Side-chain changes in a nanobody designed against a YraN family protein

The target was a YraN family protein from Slackia, and the sequence used may represent a single domain of it.

Target sequence: MCNNSLFEKAVKASARFLERRGYEVAEQNWSPEGSDESVPLIAYDDDTLVFIDVKVRNGAEGFAPEAETDREAMEVLAAKYLAETDVDPDFRVRFDIISMMVIAESRALLRHHINAFSEAA

The site took in a helix bearing target residues R16, E19, R20 and R21, strands bearing E24, A26, Y44 and R92, and loops containing D46, D47, D86, D88, D90 and F91. It was rich in acidic side chains, with aromatic ones among them. The binder was a 122-residue nanobody (VHH), numbered sequentially along its chain and not by an antibody scheme.

Starting design: QVQLAESGGGLVQAGGSLRLSCAASGRTSSLNRMGWFRQAPGKERDFVAGIKVKNGRTYYADSVKGRFTITRDNYKNTLYLQMDSLKPEDTAVYYCKGLYRDDDTGFIEPVWGQGTLVTVSS

In silico complex, binder last:
């Protein structure tokens, strides 16, 4: 089972991955006030505000399937973020998944599933 | 429309400081967010720092947090990047970016400056 330390490292690594591709990371592990639920990453990709779930597994387990992401929970958290922050309503909204698989002490494979909640992703 | 022009790049020794400027002109009231990006040869354009124009909230890439400071002068419509404790790894062309609402389309659009070169020697 993934613990908080591995997950936190995966979120930081995912944030650096996104930044190297021109995203502006706005939040890491954002939670609404009074909630223990969080969005691992929230980032801007030009005109699009992206809510990003992060999954991490040890290499023997393979990549986490997209089905492990609770789409409804992510959408609720996104709605709370939009209500609590002053995001311009003209930004588009997108949901992504980053899956990491740790294969060695300092090596991991990363898949970035852009627009993962879309039928036409 | 909005135009951006960067300045302040140059050669500096490791450990030194530079301040970059990005002058915005045109319909600057439509700017929503501004930021700095950098591109080293052979690499993709990396995010460095950003600022939300309305409330001044700042965002930093982990690699520059604590060393770089982004600020904006609303009256001059100028974005700044104060770069301290510079490292050779900071060598790149630095670009100013803005996100603005295009009144003709109603969409948020990016605009980029032409870039300013920063070289950090050891």

All structures and binding outcomes described here were computed, and none was measured. Each candidate carried one change to the binder and was compared with the best design so far, initially the starting design.

1. I108H, in CDR3, was predicted to be harmful. The isoleucine had rested against target D47, D90 and F91, whereas the histidine candidate could not be placed reliably on the target. Losing a hydrophobic contact may have mattered, but without a dependable complex the cause remained uncertain. The change was dropped.

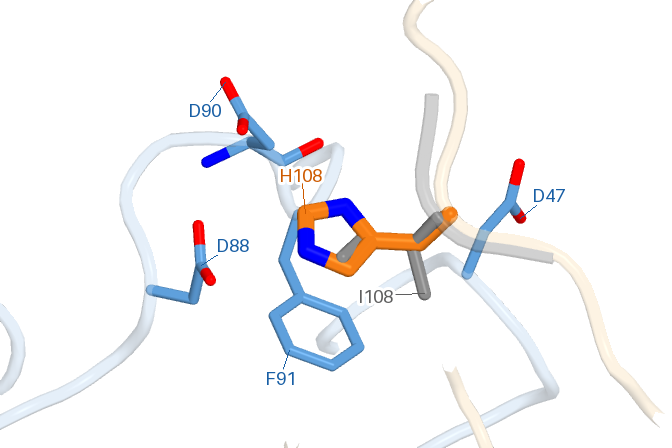
I108H laid onto the earlier design's pose near target D47, D88, D90 and F91, with the old side chain gray, the new one orange and target residues blue. Here and below, any dashes link polar atoms that lie close in one sampled model; the discussion ignores those that don't recur across predictions.

2. With I108N, at the same CDR3 position, predicted affinity decreased. No trustworthy binding arrangement emerged here either. Asparagine is small and polar, and it probably could not cover target F91 as isoleucine had. The starting design was retained.

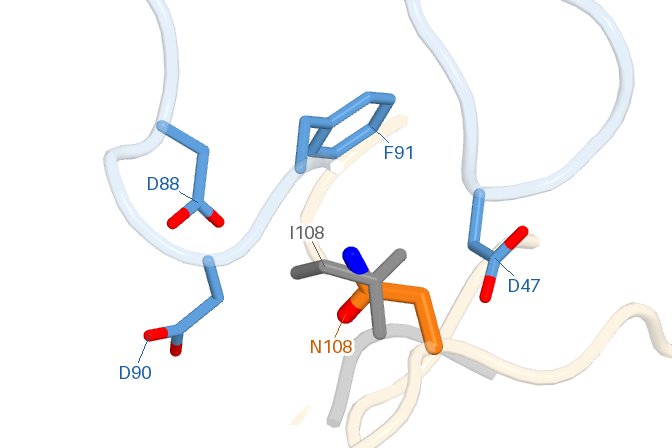
I108N beside target D47, D88, D90 and F91.

3. Y59I, in CDR2, was predicted to be helpful. The tyrosine had lain against target A26, and the isoleucine kept that contact while also meeting target E24, suggesting that a compact, branched side chain fitted this strand better. Elsewhere, binder D46 gained a hydrogen bond to the backbone of target R20, and binder K54 lost its close packing with target D86. This candidate became the best design so far.

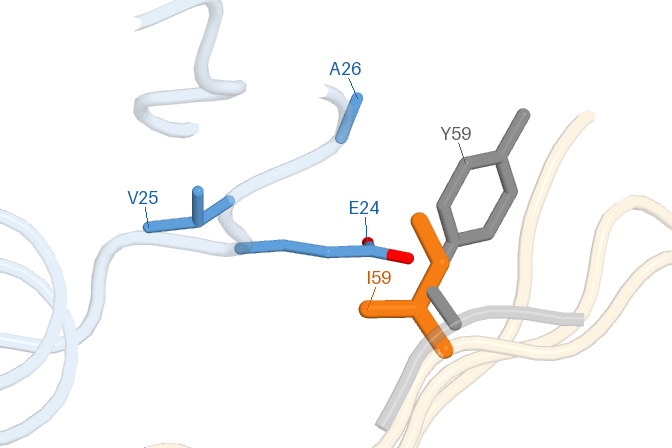
Y59I with target E24, V25 and A26.

4. Predicted affinity increased with F107R, in CDR3. The phenylalanine had made no lasting contact with the target, and the arginine came close to target R92. Neighbouring positive charges would ordinarily repel, so this contact did not explain the gain, although added positive charge may have suited the acidic site as a whole. The change was carried forward alongside Y59I.

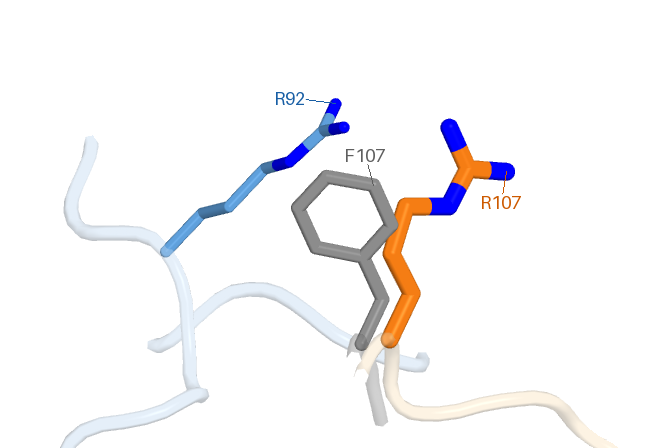
F107R near target R92.

5. L99G, in CDR3, was predicted to be severely damaging. The leucine had been seated against target D46 and F91, and the glycine candidate yielded no reliable complex. Glycine removes the side chain and loosens the backbone, so an important hydrophobic support was probably lost. The leucine was kept.

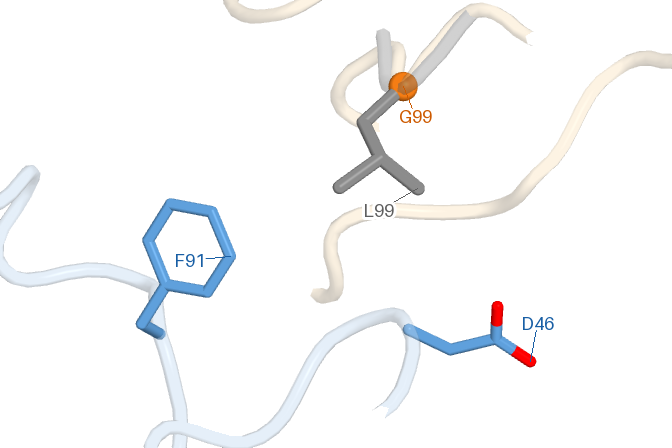
L99G superimposed on the earlier design's pose, with target D46 and F91.

6. For R33W, in CDR1, predicted affinity decreased sharply. The arginine had formed a salt bridge with target E24 and lain along target Y44. With tryptophan, the binder's position on the target became uncertain. A rigid, neutral ring cannot replace that charge pair and may also have been too bulky. The change was discarded.

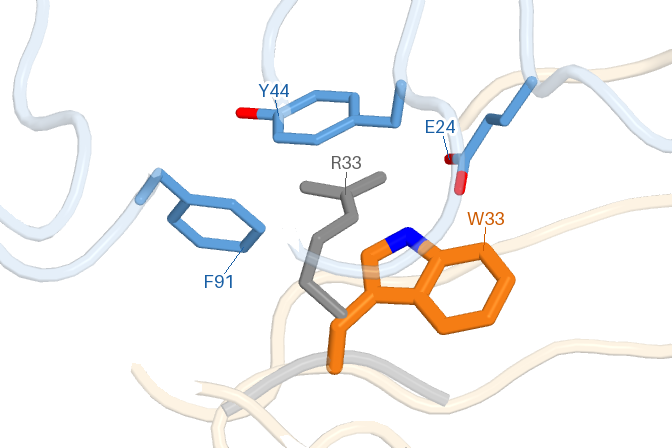
R33W laid onto the earlier design's pose, with target E24, Y44 and F91.

7. K52T, in CDR2, was predicted to be tolerated, with essentially no gain or loss. The lysine had donated a hydrogen bond to the backbone of target D86, while the shorter threonine made no persistent target contact. That bond therefore appeared to contribute little. The best design so far stayed as it was.

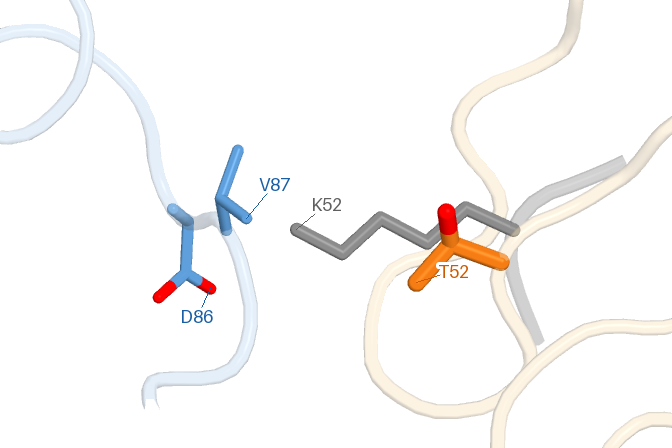
K52T beside target D86 and V87.

8. L99K, in CDR3, was predicted to be very harmful. The leucine's contacts with target D46 and F91 gave way to a complex that could not be modelled with confidence. Although lysine might seem suited to the nearby aspartates, this result and L99G together suggested that the position needed hydrophobic bulk. The change was not adopted.

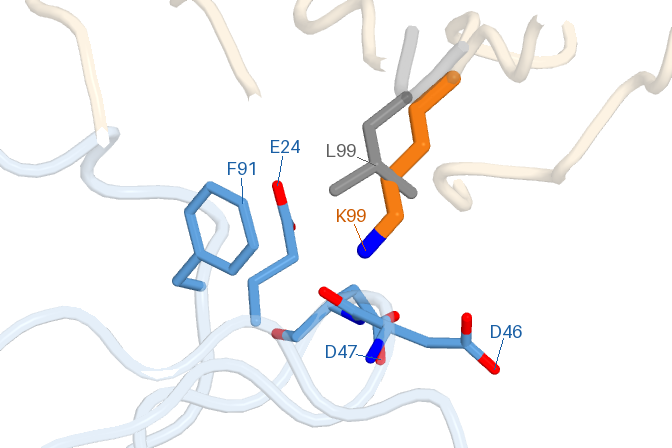
L99K with target E24, D46, D47 and F91.

9. R107W, in CDR3, lowered predicted affinity. The arginine had merely been near target R92, whereas the tryptophan pressed against target D90, F91 and R92. More contact thus did not mean a better design. Since arginine outperformed both aromatic residues here, its charge or flexibility may have been worth more than added surface, and it was retained.

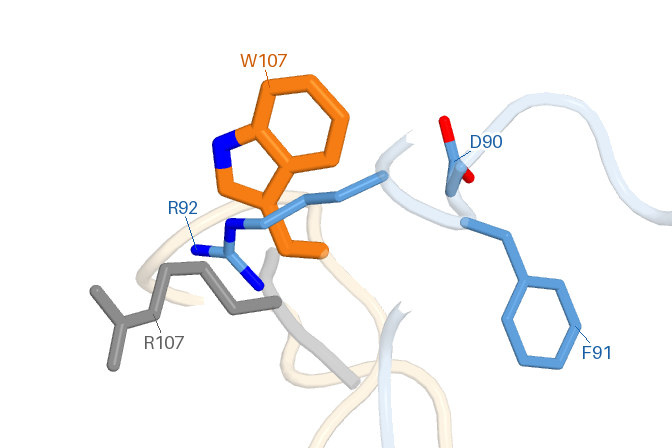
R107W with target D90, F91 and R92.

10. I108N, now made in the CDR3 of the design carrying Y59I and F107R, was predicted to be strongly damaging. The isoleucine's firm contacts with target D47, D90 and F91 were replaced by glancing ones with those residues and D88. Binder R107 settled against target R92, but evidently did not compensate. Asparagine seemed too small to fill this space, and the change was again dropped.

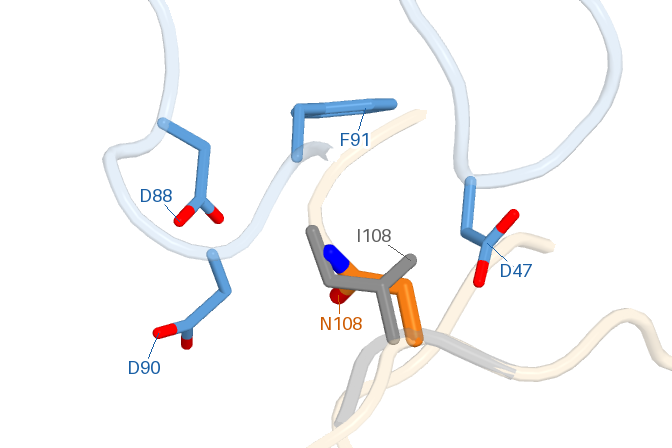
I108N shown with target D47, D88, D90 and F91.

11. Predicted affinity decreased with K54Y, in CDR2. The lysine had formed a salt bridge with target D86, which the tyrosine only grazed. Loss of the charge pair was the likely cause, as a neutral aromatic ring offers little to a carboxylate. The lysine stayed.

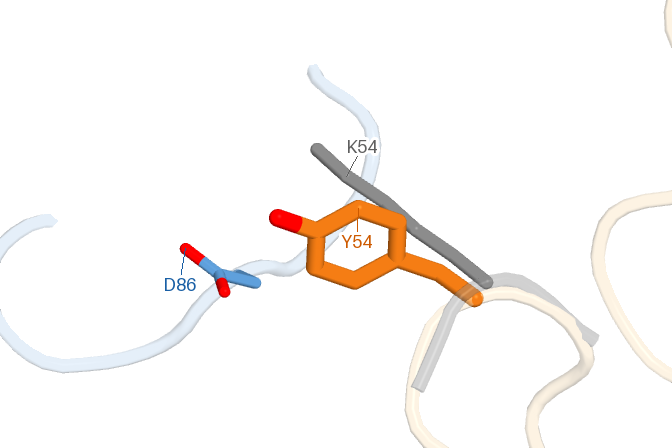
K54Y next to target D86.

12. K54I, at the same CDR2 position, was predicted to be harmful. Isoleucine gave up the salt bridge to target D86 and found no stable contact in its place. With both an aromatic and an aliphatic replacement faring worse, the position appeared to depend on a long, positively charged side chain. This candidate was set aside.

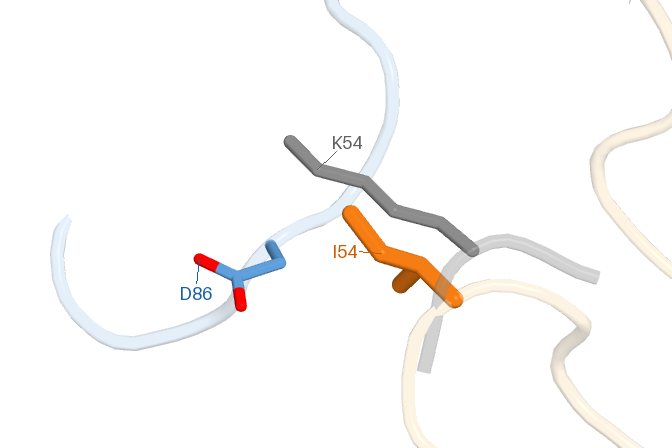
K54I next to target D86.

13. G50L, in CDR2, caused a large decrease in predicted affinity. The glycine had only brushed target E24, yet the leucine candidate had no dependable placement on the target. There may have been no room for a side chain between the nanobody and the target strand, so even a residue making little contact could be hard to replace. The glycine was preserved.

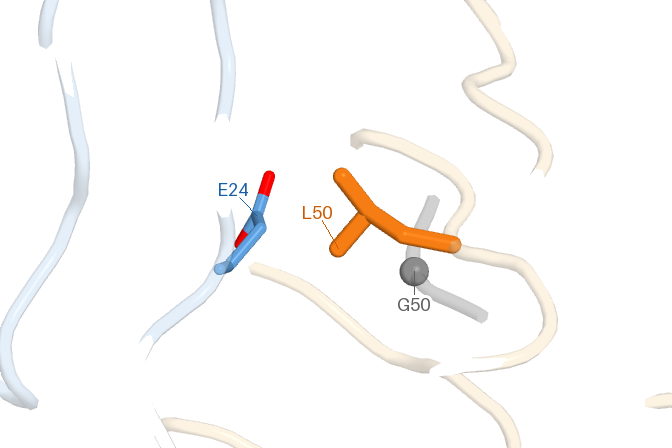
G50L near target E24.

14. I108H, made in the CDR3 of the design carrying Y59I and F107R, was predicted to be advantageous. Like the isoleucine, the histidine lay against target D47 and F91, but it exchanged D90 for D88 and added a backbone hydrogen bond with D47. Elsewhere, binder R33 reached target F91, binder I59 met target Y44 while leaving E24, and binder D62 gained a backbone hydrogen bond with target E19. A polar ring may have suited an aromatic residue flanked by aspartates, supplying bulk that asparagine lacked. Because the same change had been predicted to harm the starting design, its benefit apparently depended on Y59I, F107R or both. This candidate became the best design so far.

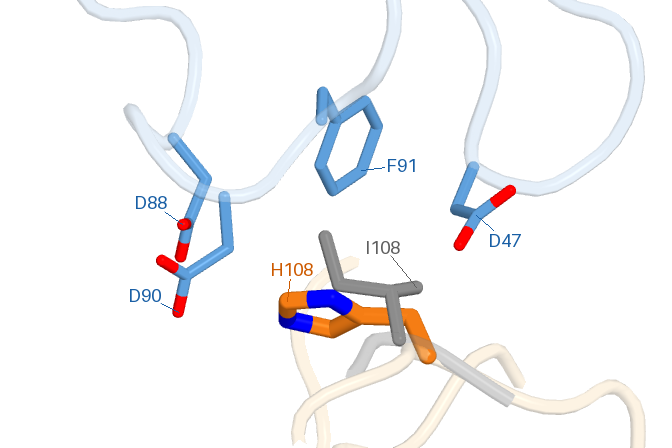
I108H among target D47, D88, D90 and F91.

15. N32F, in CDR1, was predicted to be highly damaging. The asparagine had hydrogen-bonded to target D88 while resting against F91, and the phenylalanine candidate produced no convincing complex. The larger ring could not make that hydrogen bond and may have crowded the target loop. The change was rejected.

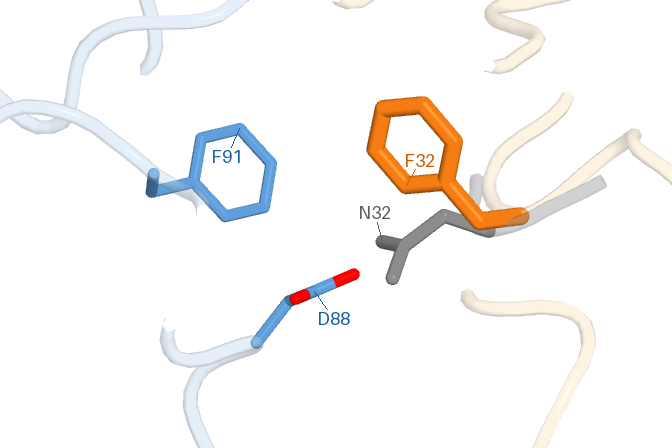
N32F with target D88 and F91.

16. K52N, in CDR2, was predicted to be harmless, leaving the design about level. The lysine had by then formed both a salt bridge with target D86 and a hydrogen bond to its backbone, whereas the asparagine scarcely reached it. As with K52T, these contacts seemed dispensable, perhaps because binder K54 also paired with D86. With no clear gain, the lysine was kept.

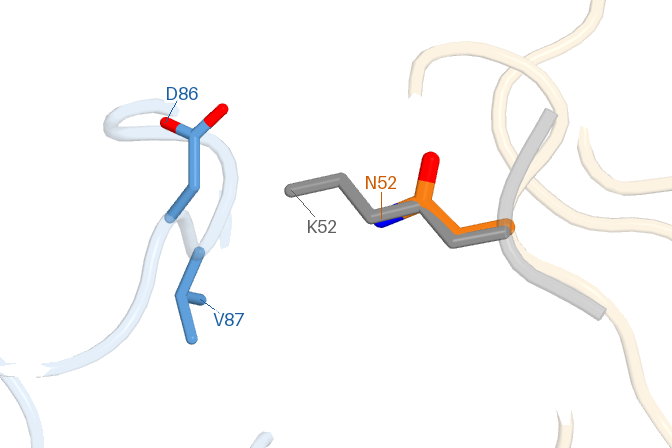
K52N beside target D86 and V87.

The best design overall was candidate 14, which combined Y59I, F107R and I108H. It was predicted to bind far better than the starting design, and its interface was modelled with confidence.

Final design: QVQLAESGGGLVQAGGSLRLSCAASGRTSSLNRMGWFRQAPGKERDFVAGIKVKNGRTIYADSVKGRFTITRDNYKNTLYLQMDSLKPEDTAVYYCKGLYRDDDTGRHEPVWGQGTLVTVSS

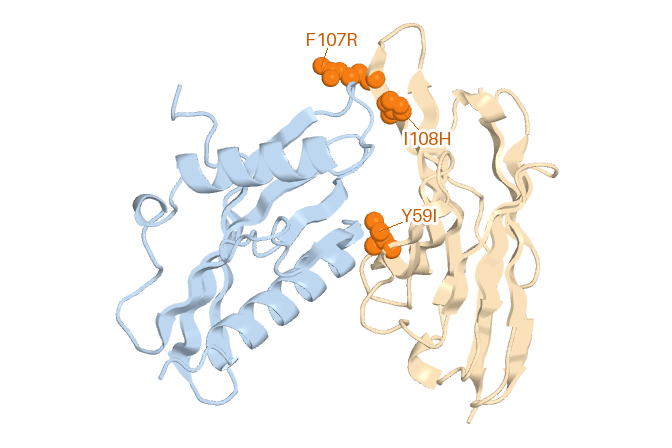
The whole final complex, with the target pale blue, the binder pale orange and the side chains that differ from the start as orange spheres.

Taken together, the predictions favored a binder that surrounded target F91 while pairing with the acidic residues across the site. Around F91, they favored hydrophobic leucine at binder position 99, a small hydrogen-bonding asparagine at 32 and, once I59 and R107 were present, histidine at 108. Positive side chains were preferred at 33, facing target E24, and at 54, facing target D86, whereas 52 accepted small neutral polar residues. Compact isoleucine was preferred to tyrosine at 59, arginine to aromatic residues at 107, and glycine to leucine at 50. Other contacts were modelled but not tested, including the salt bridges of binder K97 and R101 with target D46 and D90, and those of the framework with the target helix.

The predictions argued against bulky replacements at binder positions 32, 33 and 50, glycine or lysine at 99, asparagine at 108, and loss of the charge at 54. They also cautioned against judging a change by its amount of contact, or by its outcome in a single sequence background.